# A helical minibinder against acylphosphatase

This site on acylphosphatase from Euacanthomorphacea posed a problem of mixed chemistry. Arginines, polar amides and exposed loop backbone lay beside methionine and tyrosine side chains, so a binder had to cover nonpolar surface without stranding charges or hydrogen-bonding groups.

Target sequence: MNLSVVLFCLLNVVMSGNKLTSVDFEIFGNVQGVCFRMYTEDHGRSLGLSGWVKNTRQGTVIGQIQGPQEKVNEMKNWLKNVGSPSSRIDRAVFSNERDLSNMEIHGFSTRY

Starting 63-residue binder: MSLEEKIESFRDIRLEVSDAQLKIMKKAYKNNDKELAKIAEKIFKKAFAILKKIKKKLEEEAQ

The two are predicted to dock like this:
């Protein structure tokens, strides 16, 4: 394998691994009063994601996550199927999913 | 109070209680205060059980 082919393969791996995405979420169920926001913040940070999470007056949890697409997809699965230990997730809605050229948010915060 | 006013008050109180819970839990974990975390967990579990009962009564009144 010559050097040009190796460099081309490495570039494609780097470019593939650098795709940044953003998605908004709203989580329905027994998701307030179970520290869902704290666990979301911790899990998002453990995946290296940026974003924010908030409780709504309607009894849902909303937010936004940004980062490498693979990690965003892992977080979507966690929000849909896992959540905090005491939560019951009835439905997860994801919206405004888009590619990012640059990160818009730094860090992961809880909003009140 | 009207039913609408009761529902709005309930939603405000539920949000305030959940925000208070999270602020206390975050402080407990930041300080490694396992006793505060346990006490807060027990208190807020009871508080949300009461909020669920109130919600159910409001839903029954609305029918």
């Amino acid at each position: 394998m010559n050097l040009s082919v190796v460099l081309f393969c490495l570039l494609n791996v780097v470019m593939s691994g650098n795709k940044l995405t953003s998605v908004d979420f709203e989580i329905f169920g027994n998701v307030q009063g179970v520290c869902f926001r704290m666990y979301t913040e911790d899990h998002g940070r453990s995946l290296g994601l940026s974003g924010w999470v908030k409780n709504t007056r309607q009894g849902t949890v909303i937010g936004q996550i940004q980062g490498p697409q693979e990690k965003v997809n892992e977080m979507k699965n966690w929000l849909k199927n896992v959540g905090s230990p005491s939560s019951r997730i009835d439905r997860a809605v994801f919206s405004n999913e888009r590619d990012l050229s640059n990160m818009e948010i730094h860090g992961f915060s809880t909003r009140y | 109070m009207s039913l609408e006013e009761k529902i709005e008050s309930f939603r405000d109180i539920r949000l305030e209680v959940s925000d208070a819970q999270l602020k206390i839990m975050k402080k407990a974990y930041k300080n490694n205060d396992k006793e505060l975390a346990k006490i807060a967990e027990k208190i807020f579990k009871k508080a949300f059980a009461i909020l669920k009962k109130i919600k159910k009564k409001l839903e029954e009144e609305a029918q």

All structures and binding outcomes here came from a predictive model, and none was measured experimentally.

The binder's first helix ran from the target's loop residue Arg57, past Asn55 and the Gln32–Cys35 loop, to Arg37, Met38, Glu41 and Tyr112. Each variant was built from and compared with the incumbent, the best design so far. Replacements always refer to the binder.

## The central polar patch and its flanks

The first replacement, p.Ser18Leu, removed a serine that hydrogen-bonded to target Asn55 and made a backbone hydrogen bond with Arg37. Predicted affinity decreased sharply. The variant had no reliable placement, probably because leucine brought nonpolar bulk into a polar patch.

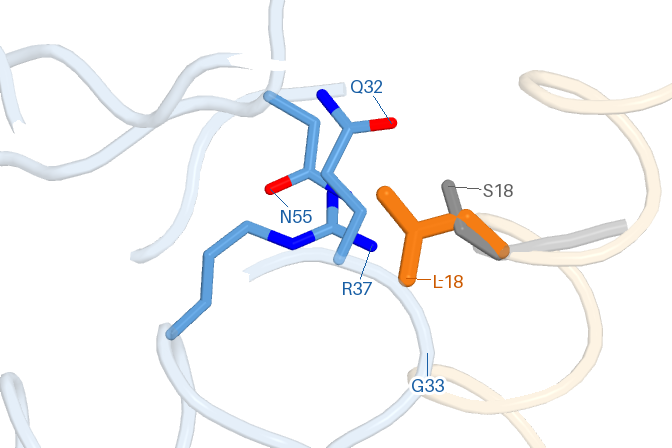
Binder p.Ser18Leu overlaid on the incumbent's pose near target Gln32, Gly33, Arg37 and Asn55, with the old side chain gray, the new one orange and target residues blue. These views use one predicted model apiece and draw its polar contacts as dashes; the text goes by what most predictions agree on, which may be fewer bonds.

In p.Glu8Asp, the residue replaced held target Arg57 through a salt bridge and a backbone hydrogen bond. The ranking was essentially unchanged, and the incumbent stayed. Aspartate kept both interactions, suggesting that either acid could reach the flexible arginine.

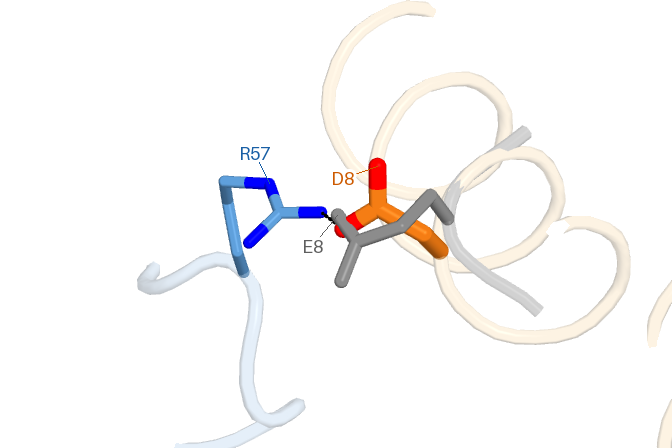
Binder p.Glu8Asp beside target Arg57.

Next came p.Asp12Asn/p.Ser18Arg/p.Asp19Gln/p.Lys23Arg. Binder Asp12 and Asp19 had formed salt bridges with target Arg57 and Arg37 respectively, Ser18 had bonded to Asn55 and Arg37, and Asp19 and Lys23 had touched Tyr112. The modelled interaction got much weaker, and the binding mode became uncertain. Removing acids and adding a positive charge opposite arginines was a plausible cause, though no replacement was isolated.

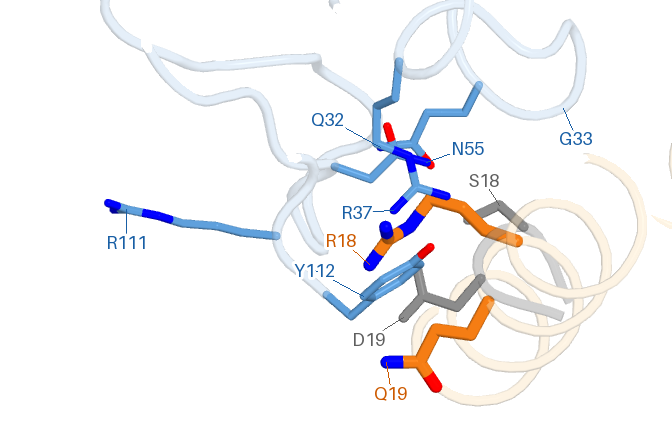
Binder p.Ser18Arg/p.Asp19Gln overlaid on the incumbent's pose near target Arg37, Asn55 and Tyr112.

Binder Gln21, which lay against target Gly33 and hydrogen-bonded to its backbone, was changed by p.Gln21Tyr. This variant ranked far lower. It could not be placed with confidence; perhaps the rigid ring did not fit so close to the loop.

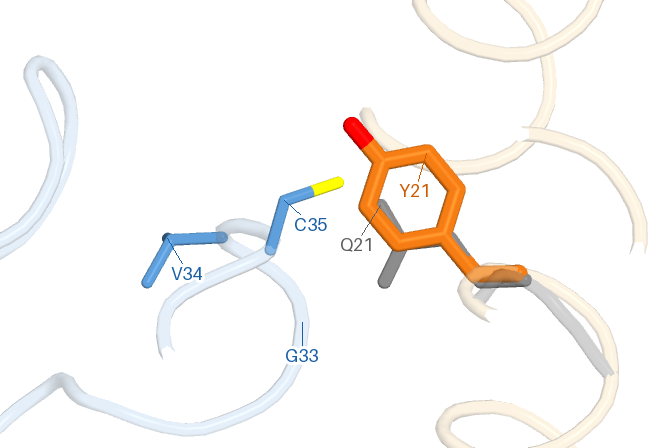
Binder p.Gln21Tyr overlaid on the incumbent's pose beside target Gly33, Val34 and Cys35.

With p.Lys26His, the binder gave up a lysine that touched target Met38, formed a salt bridge with Glu41 and hydrogen-bonded to Thr110. Predicted affinity decreased. No dependable pose emerged, and the shorter, mostly neutral histidine was presumably a poor partner for the glutamate.

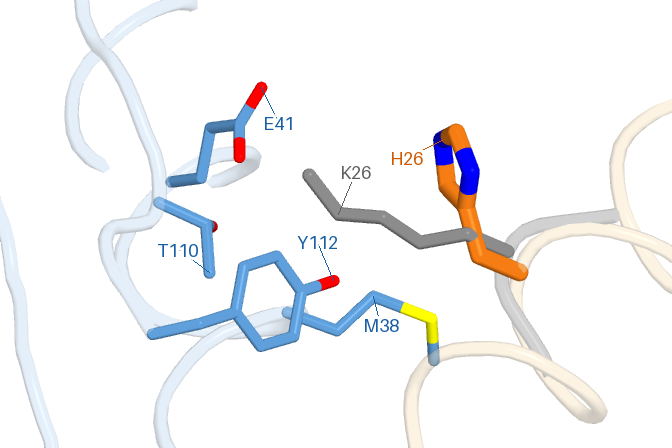
Binder p.Lys26His near target Met38, Glu41, Thr110 and Tyr112.

The replacement p.Ser18Asp revisited the serine bonded to target Asn55 and Arg37. The modelled interaction got stronger, and this variant became the incumbent. Aspartate kept a hydrogen bond to Asn55, formed a salt bridge with Arg37, bonded to the Gly33 backbone and touched Gln32, while binder Gln21 shifted from Gly33 to Cys35. A compact carboxylate apparently suited this cluster of hydrogen-bond donors.

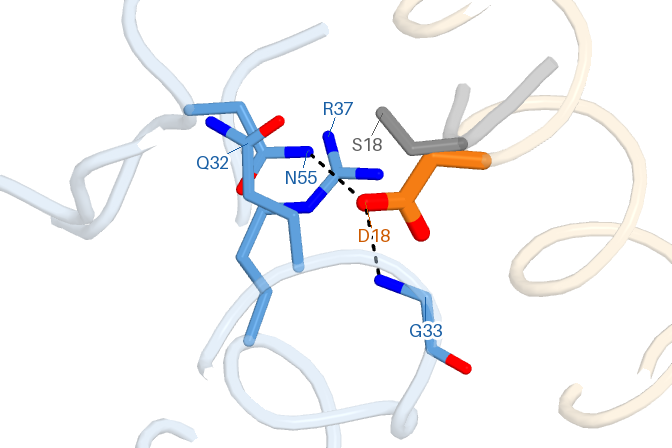
Binder p.Ser18Asp among target Gln32, Gly33, Arg37 and Asn55.

## The Tyr112 side and the binder's loop

Binder Leu22 rested against target Cys35, Arg37, Met38 and Tyr112 before p.Leu22Ala shortened it. Predicted affinity fell steeply. The model no longer settled on a pose, perhaps because alanine gave up packing and offered no polar interaction in exchange.

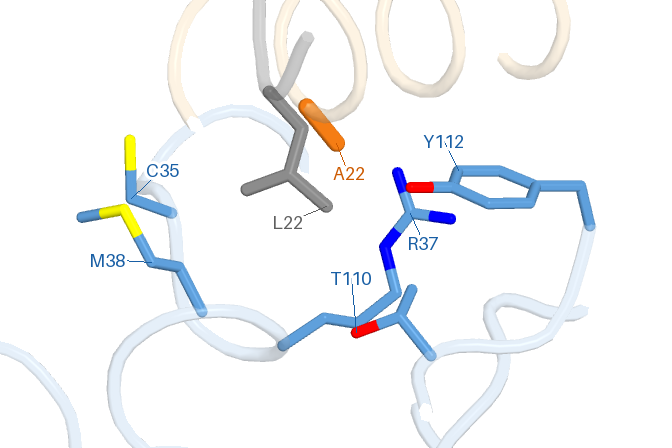
Binder p.Leu22Ala near target Cys35, Arg37, Met38, Thr110 and Tyr112.

In the binder's own loop, p.Asn32Gly replaced a residue with no persistent target contact. The variant ranked about level and was not kept. Glycine likewise stayed clear of the target, consistent with a position outside the interface.

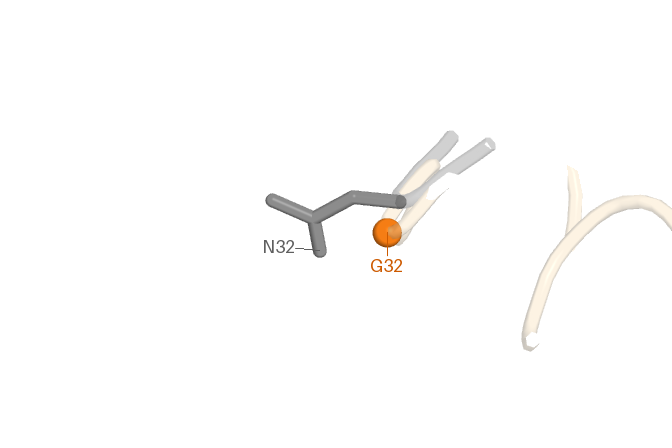
Binder p.Asn32Gly, with no target residue near enough to draw.

The replacement p.Lys23Pro altered a helical residue that leaned on target Tyr112. A much weaker modelled interaction resulted. Proline made no lasting contact, binder Leu22 lost Cys35 and Arg37, and Asp18 lost Gln32. Lacking an amide hydrogen, proline probably distorted the binding helix.

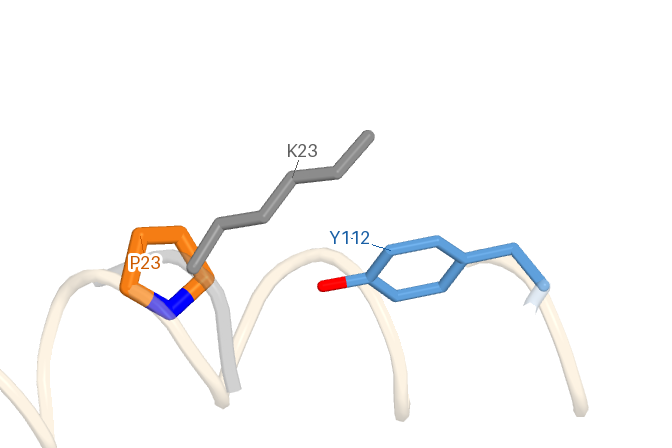
Binder p.Lys23Pro beside target Tyr112.

Another variant, p.Leu22Thr, changed the leucine that met target Cys35, Arg37, Met38 and Tyr112. Predicted affinity increased greatly, giving a new incumbent. Threonine still packed against Tyr112 and now hydrogen-bonded to Arg37; binder Gln21 regained Gly33, although Lys26 lost its bond to Thr110. Given the alanine result, a polar partner for the arginine seemed a better explanation than smaller size alone.

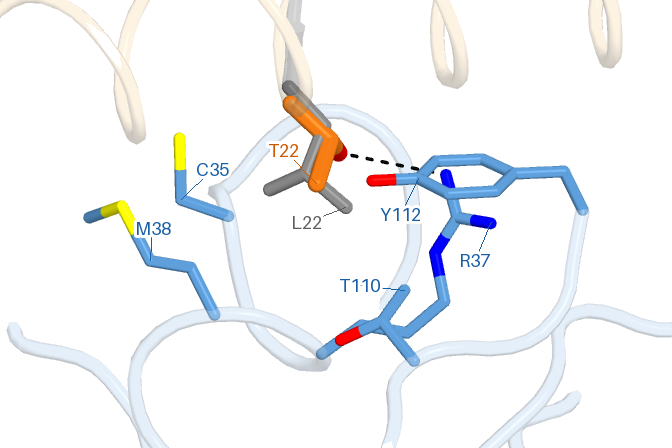
Binder p.Leu22Thr near target Cys35, Arg37, Met38, Thr110 and Tyr112.

## Around Arg57

Binder Leu15, packed against target Arg57, was the site of p.Leu15Val. The variant ranked much lower. Valine still touched Arg57, and the changes elsewhere were mixed: binder Gln21 lost its bond to Gly33 while Asp18 gained contacts. These did not explain so large a drop, though valine's shorter reach and lower helix propensity may have contributed.

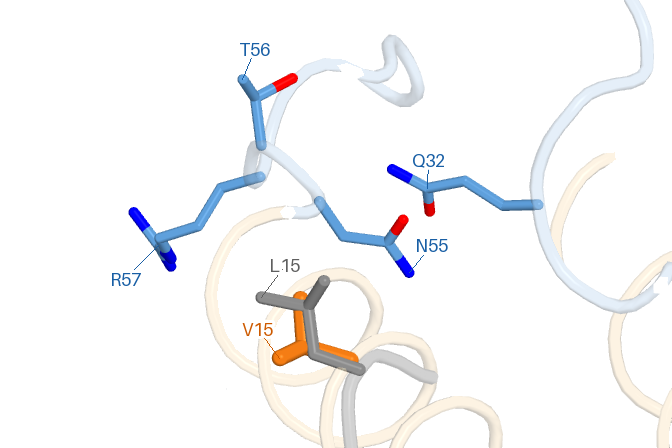
Binder p.Leu15Val near target Gln32, Asn55, Thr56 and Arg57.

In p.Glu8Asp/p.Arg11Gln/p.Ile50Val/p.Lys57Glu, binder Glu8 had been bonded to target Arg57 and Arg11 had only grazed it, while binder Ile50 and Lys57, on the second helix, had no regular target contact. Predicted affinity increased, and the whole set passed into the incumbent. Asp8 preserved the glutamate's interactions and Gln11 packed against Arg57, while Val50 and Glu57 stayed off the interface and Gln21 left Gly33. Less positive charge facing an arginine-bearing site may have helped, but no single replacement could be credited; p.Glu8Asp alone had earlier been neutral.

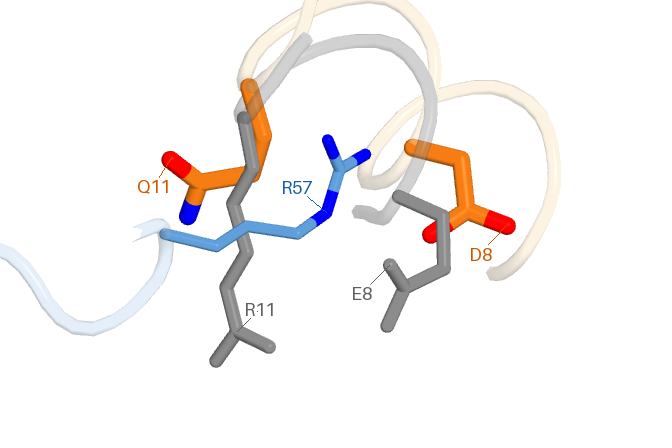
Binder p.Glu8Asp/p.Arg11Gln beside target Arg57.

## The Met38 edge and the Arg37 patch

Binder Tyr29 lay on target Met38 and hydrogen-bonded to Tyr39 before p.Tyr29Arg. Predicted affinity held about steady, so tyrosine stayed. Arginine kept the Met38 contact and exchanged the hydrogen bond for a salt bridge with Asp42, apparently an even trade.

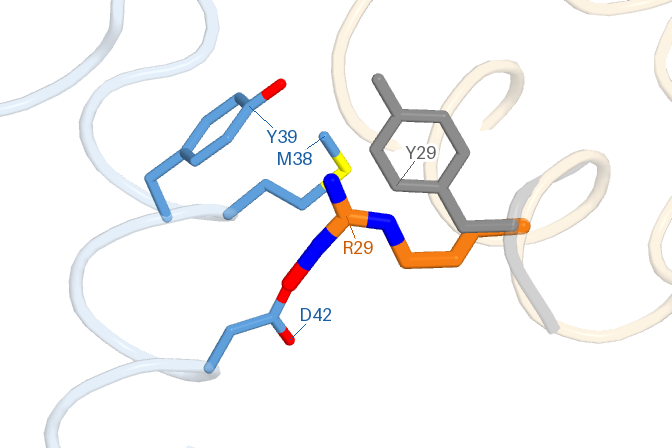
Binder p.Tyr29Arg near target Met38, Tyr39 and Asp42.

The variant p.Gln11Asp/p.Asp18Tyr/p.Thr22Asp/p.Phe48Leu spanned the interface. Binder Gln11 had touched target Arg57, Asp18 had bonded to Gly33, Arg37 and Asn55, Thr22 had engaged Arg37 and Tyr112, and Phe48 had covered Gly33. The modelled interaction got far weaker. Asp11 scarcely reached Arg57, Leu48 lost contact, and Asp22 packed against Arg37 and Tyr112, bonding to the latter. Tyr18 lay against Gln32 and Gly33 with a backbone bond to Arg37. Its loss of the salt bridge and the Asn55 bond was a likely but unproven cause.

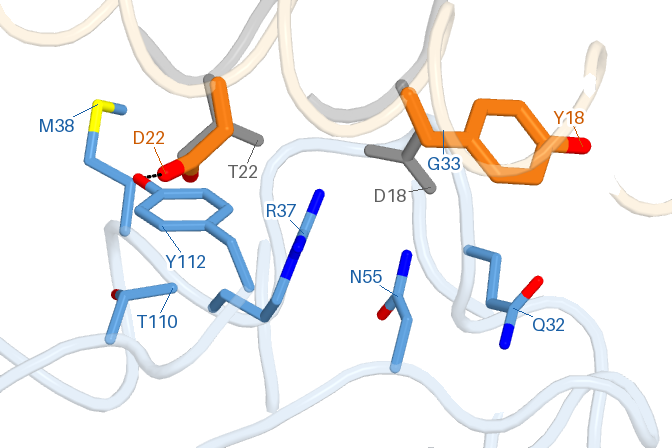
Binder p.Asp18Tyr/p.Thr22Asp near target Gly33, Arg37, Asn55 and Tyr112.

In p.Asp8Ser/p.Asp18His/p.Lys23Arg/p.Phe48Tyr, the outgoing residues were the acid paired with target Arg57, the acid bonded to Gly33, Arg37 and Asn55, the lysine on Tyr112 and the phenylalanine on Gly33. Predicted affinity dropped heavily, leaving no trustworthy pose. Losing carboxylates opposite both arginines could account for this, although the effects could not be separated.

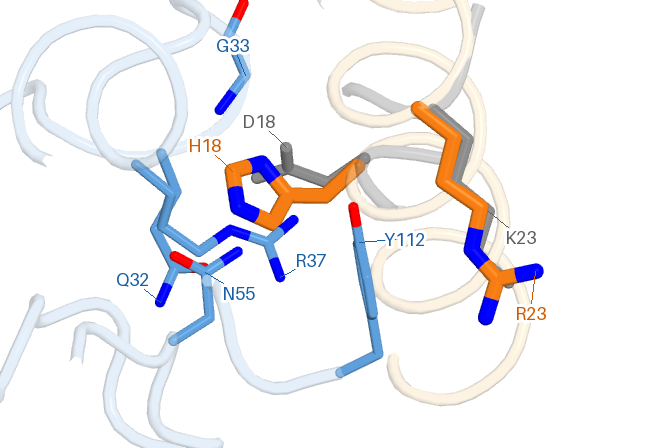
Binder p.Asp18His/p.Lys23Arg overlaid on the incumbent's pose near target Gly33, Arg37, Asn55 and Tyr112.

On its own, p.Thr22Asp replaced the threonine that hydrogen-bonded to target Arg37 and touched Tyr112. The modelled interaction was about as strong as before, and threonine was retained. Aspartate packed against both residues and hydrogen-bonded to Tyr112 and the Met38 backbone, while binder Lys26 gained bonds to Thr110 and Tyr112. The position thus seemed to suit small polar side chains with different bonding partners, and this replacement was unlikely to have caused the earlier combined loss by itself.

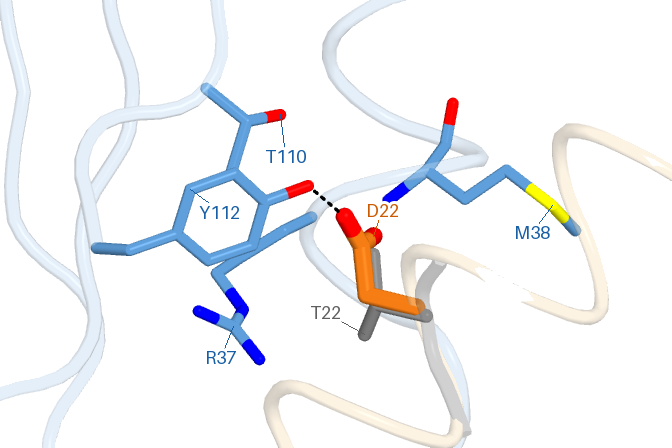
Binder p.Thr22Asp among target Arg37, Met38, Thr110 and Tyr112.

## Between Gln32 and Arg57

The replacement p.Arg14Leu removed a side chain hydrogen-bonded to target Gln32 and the Arg57 backbone. The variant ranked lower. Leucine made no sustained contact, and binder Asp8 lost its hold on Arg57, although Gln11 picked up a backbone bond there. The long arginine had probably helped to position this end of the helix.

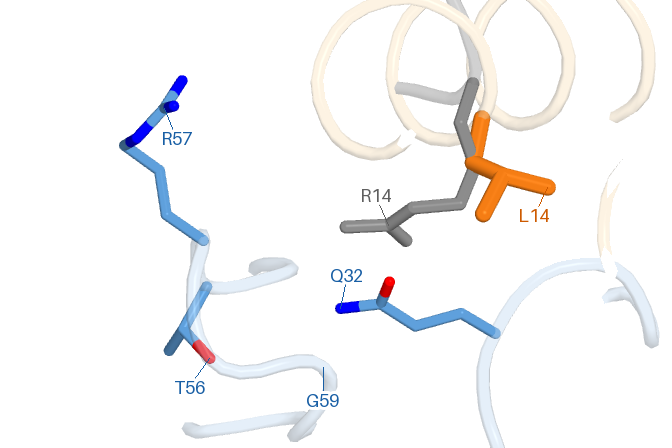
Binder p.Arg14Leu near target Gln32, Thr56, Arg57 and Gly59.

Binder Gln11, resting against target Arg57, was replaced in p.Gln11Tyr. Predicted affinity decreased. Tyrosine also packed there, but binder Asp8 lost its backbone hydrogen bond with Arg57 and Arg14 lost its bond to Gln32, suggesting that the ring disturbed its neighbors.

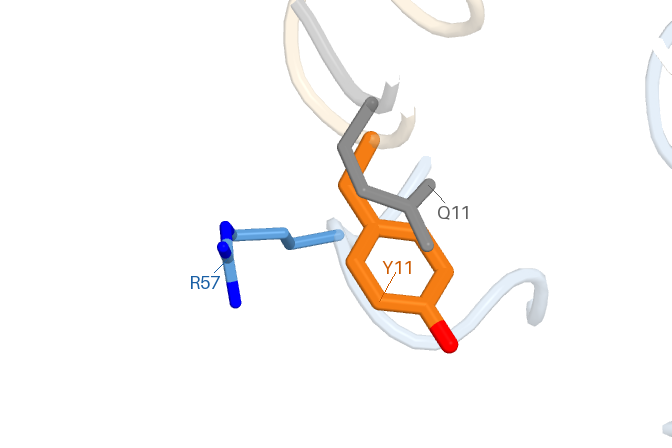
Binder p.Gln11Tyr beside target Arg57.

## The complete interface

The best design carried p.Glu8Asp/p.Arg11Gln/p.Ser18Asp/p.Leu22Thr/p.Ile50Val/p.Lys57Glu. It ranked far higher than the starting binder, and its interface was modelled with confidence.

Final sequence: MSLEEKIDSFQDIRLEVDDAQTKIMKKAYKNNDKELAKIAEKIFKKAFAVLKKIKKELEEEAQ

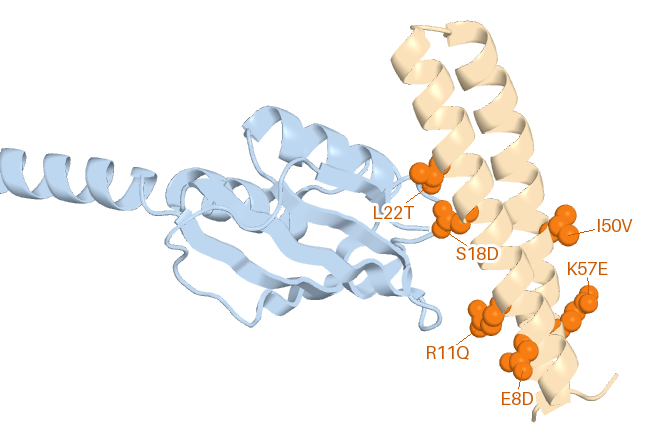
The final complex, with the target pale blue, the binder pale orange and side chains differing from the start as orange spheres.

The predictions favored a continuous helix that met the target's arginines with acids and compact polar groups. Around target Arg37, they preferred aspartate at binder position 18 and threonine or aspartate at 22, with Asp19 also forming a salt bridge. Around target Arg57, the favored arrangement had either acid at binder position 8, Asp12, Gln11, Leu15 for packing and Arg14 to reach the backbone. At the other end, binder Lys26 paired with target Glu41, Met25 lay on Cys35 and Met38, and either tyrosine or arginine served at 29. Binder Lys23 on Tyr112 and Phe48 on Gly33 completed the surface.

The predictions argued against leucine at binder positions 14 and 18, tyrosine at 11 and 21, valine at 15, alanine at 22, proline at 23 and histidine at 26. Other bulky residues at 18, and removal of acids facing the arginines, also looked unfavorable, though that evidence came only from combined replacements.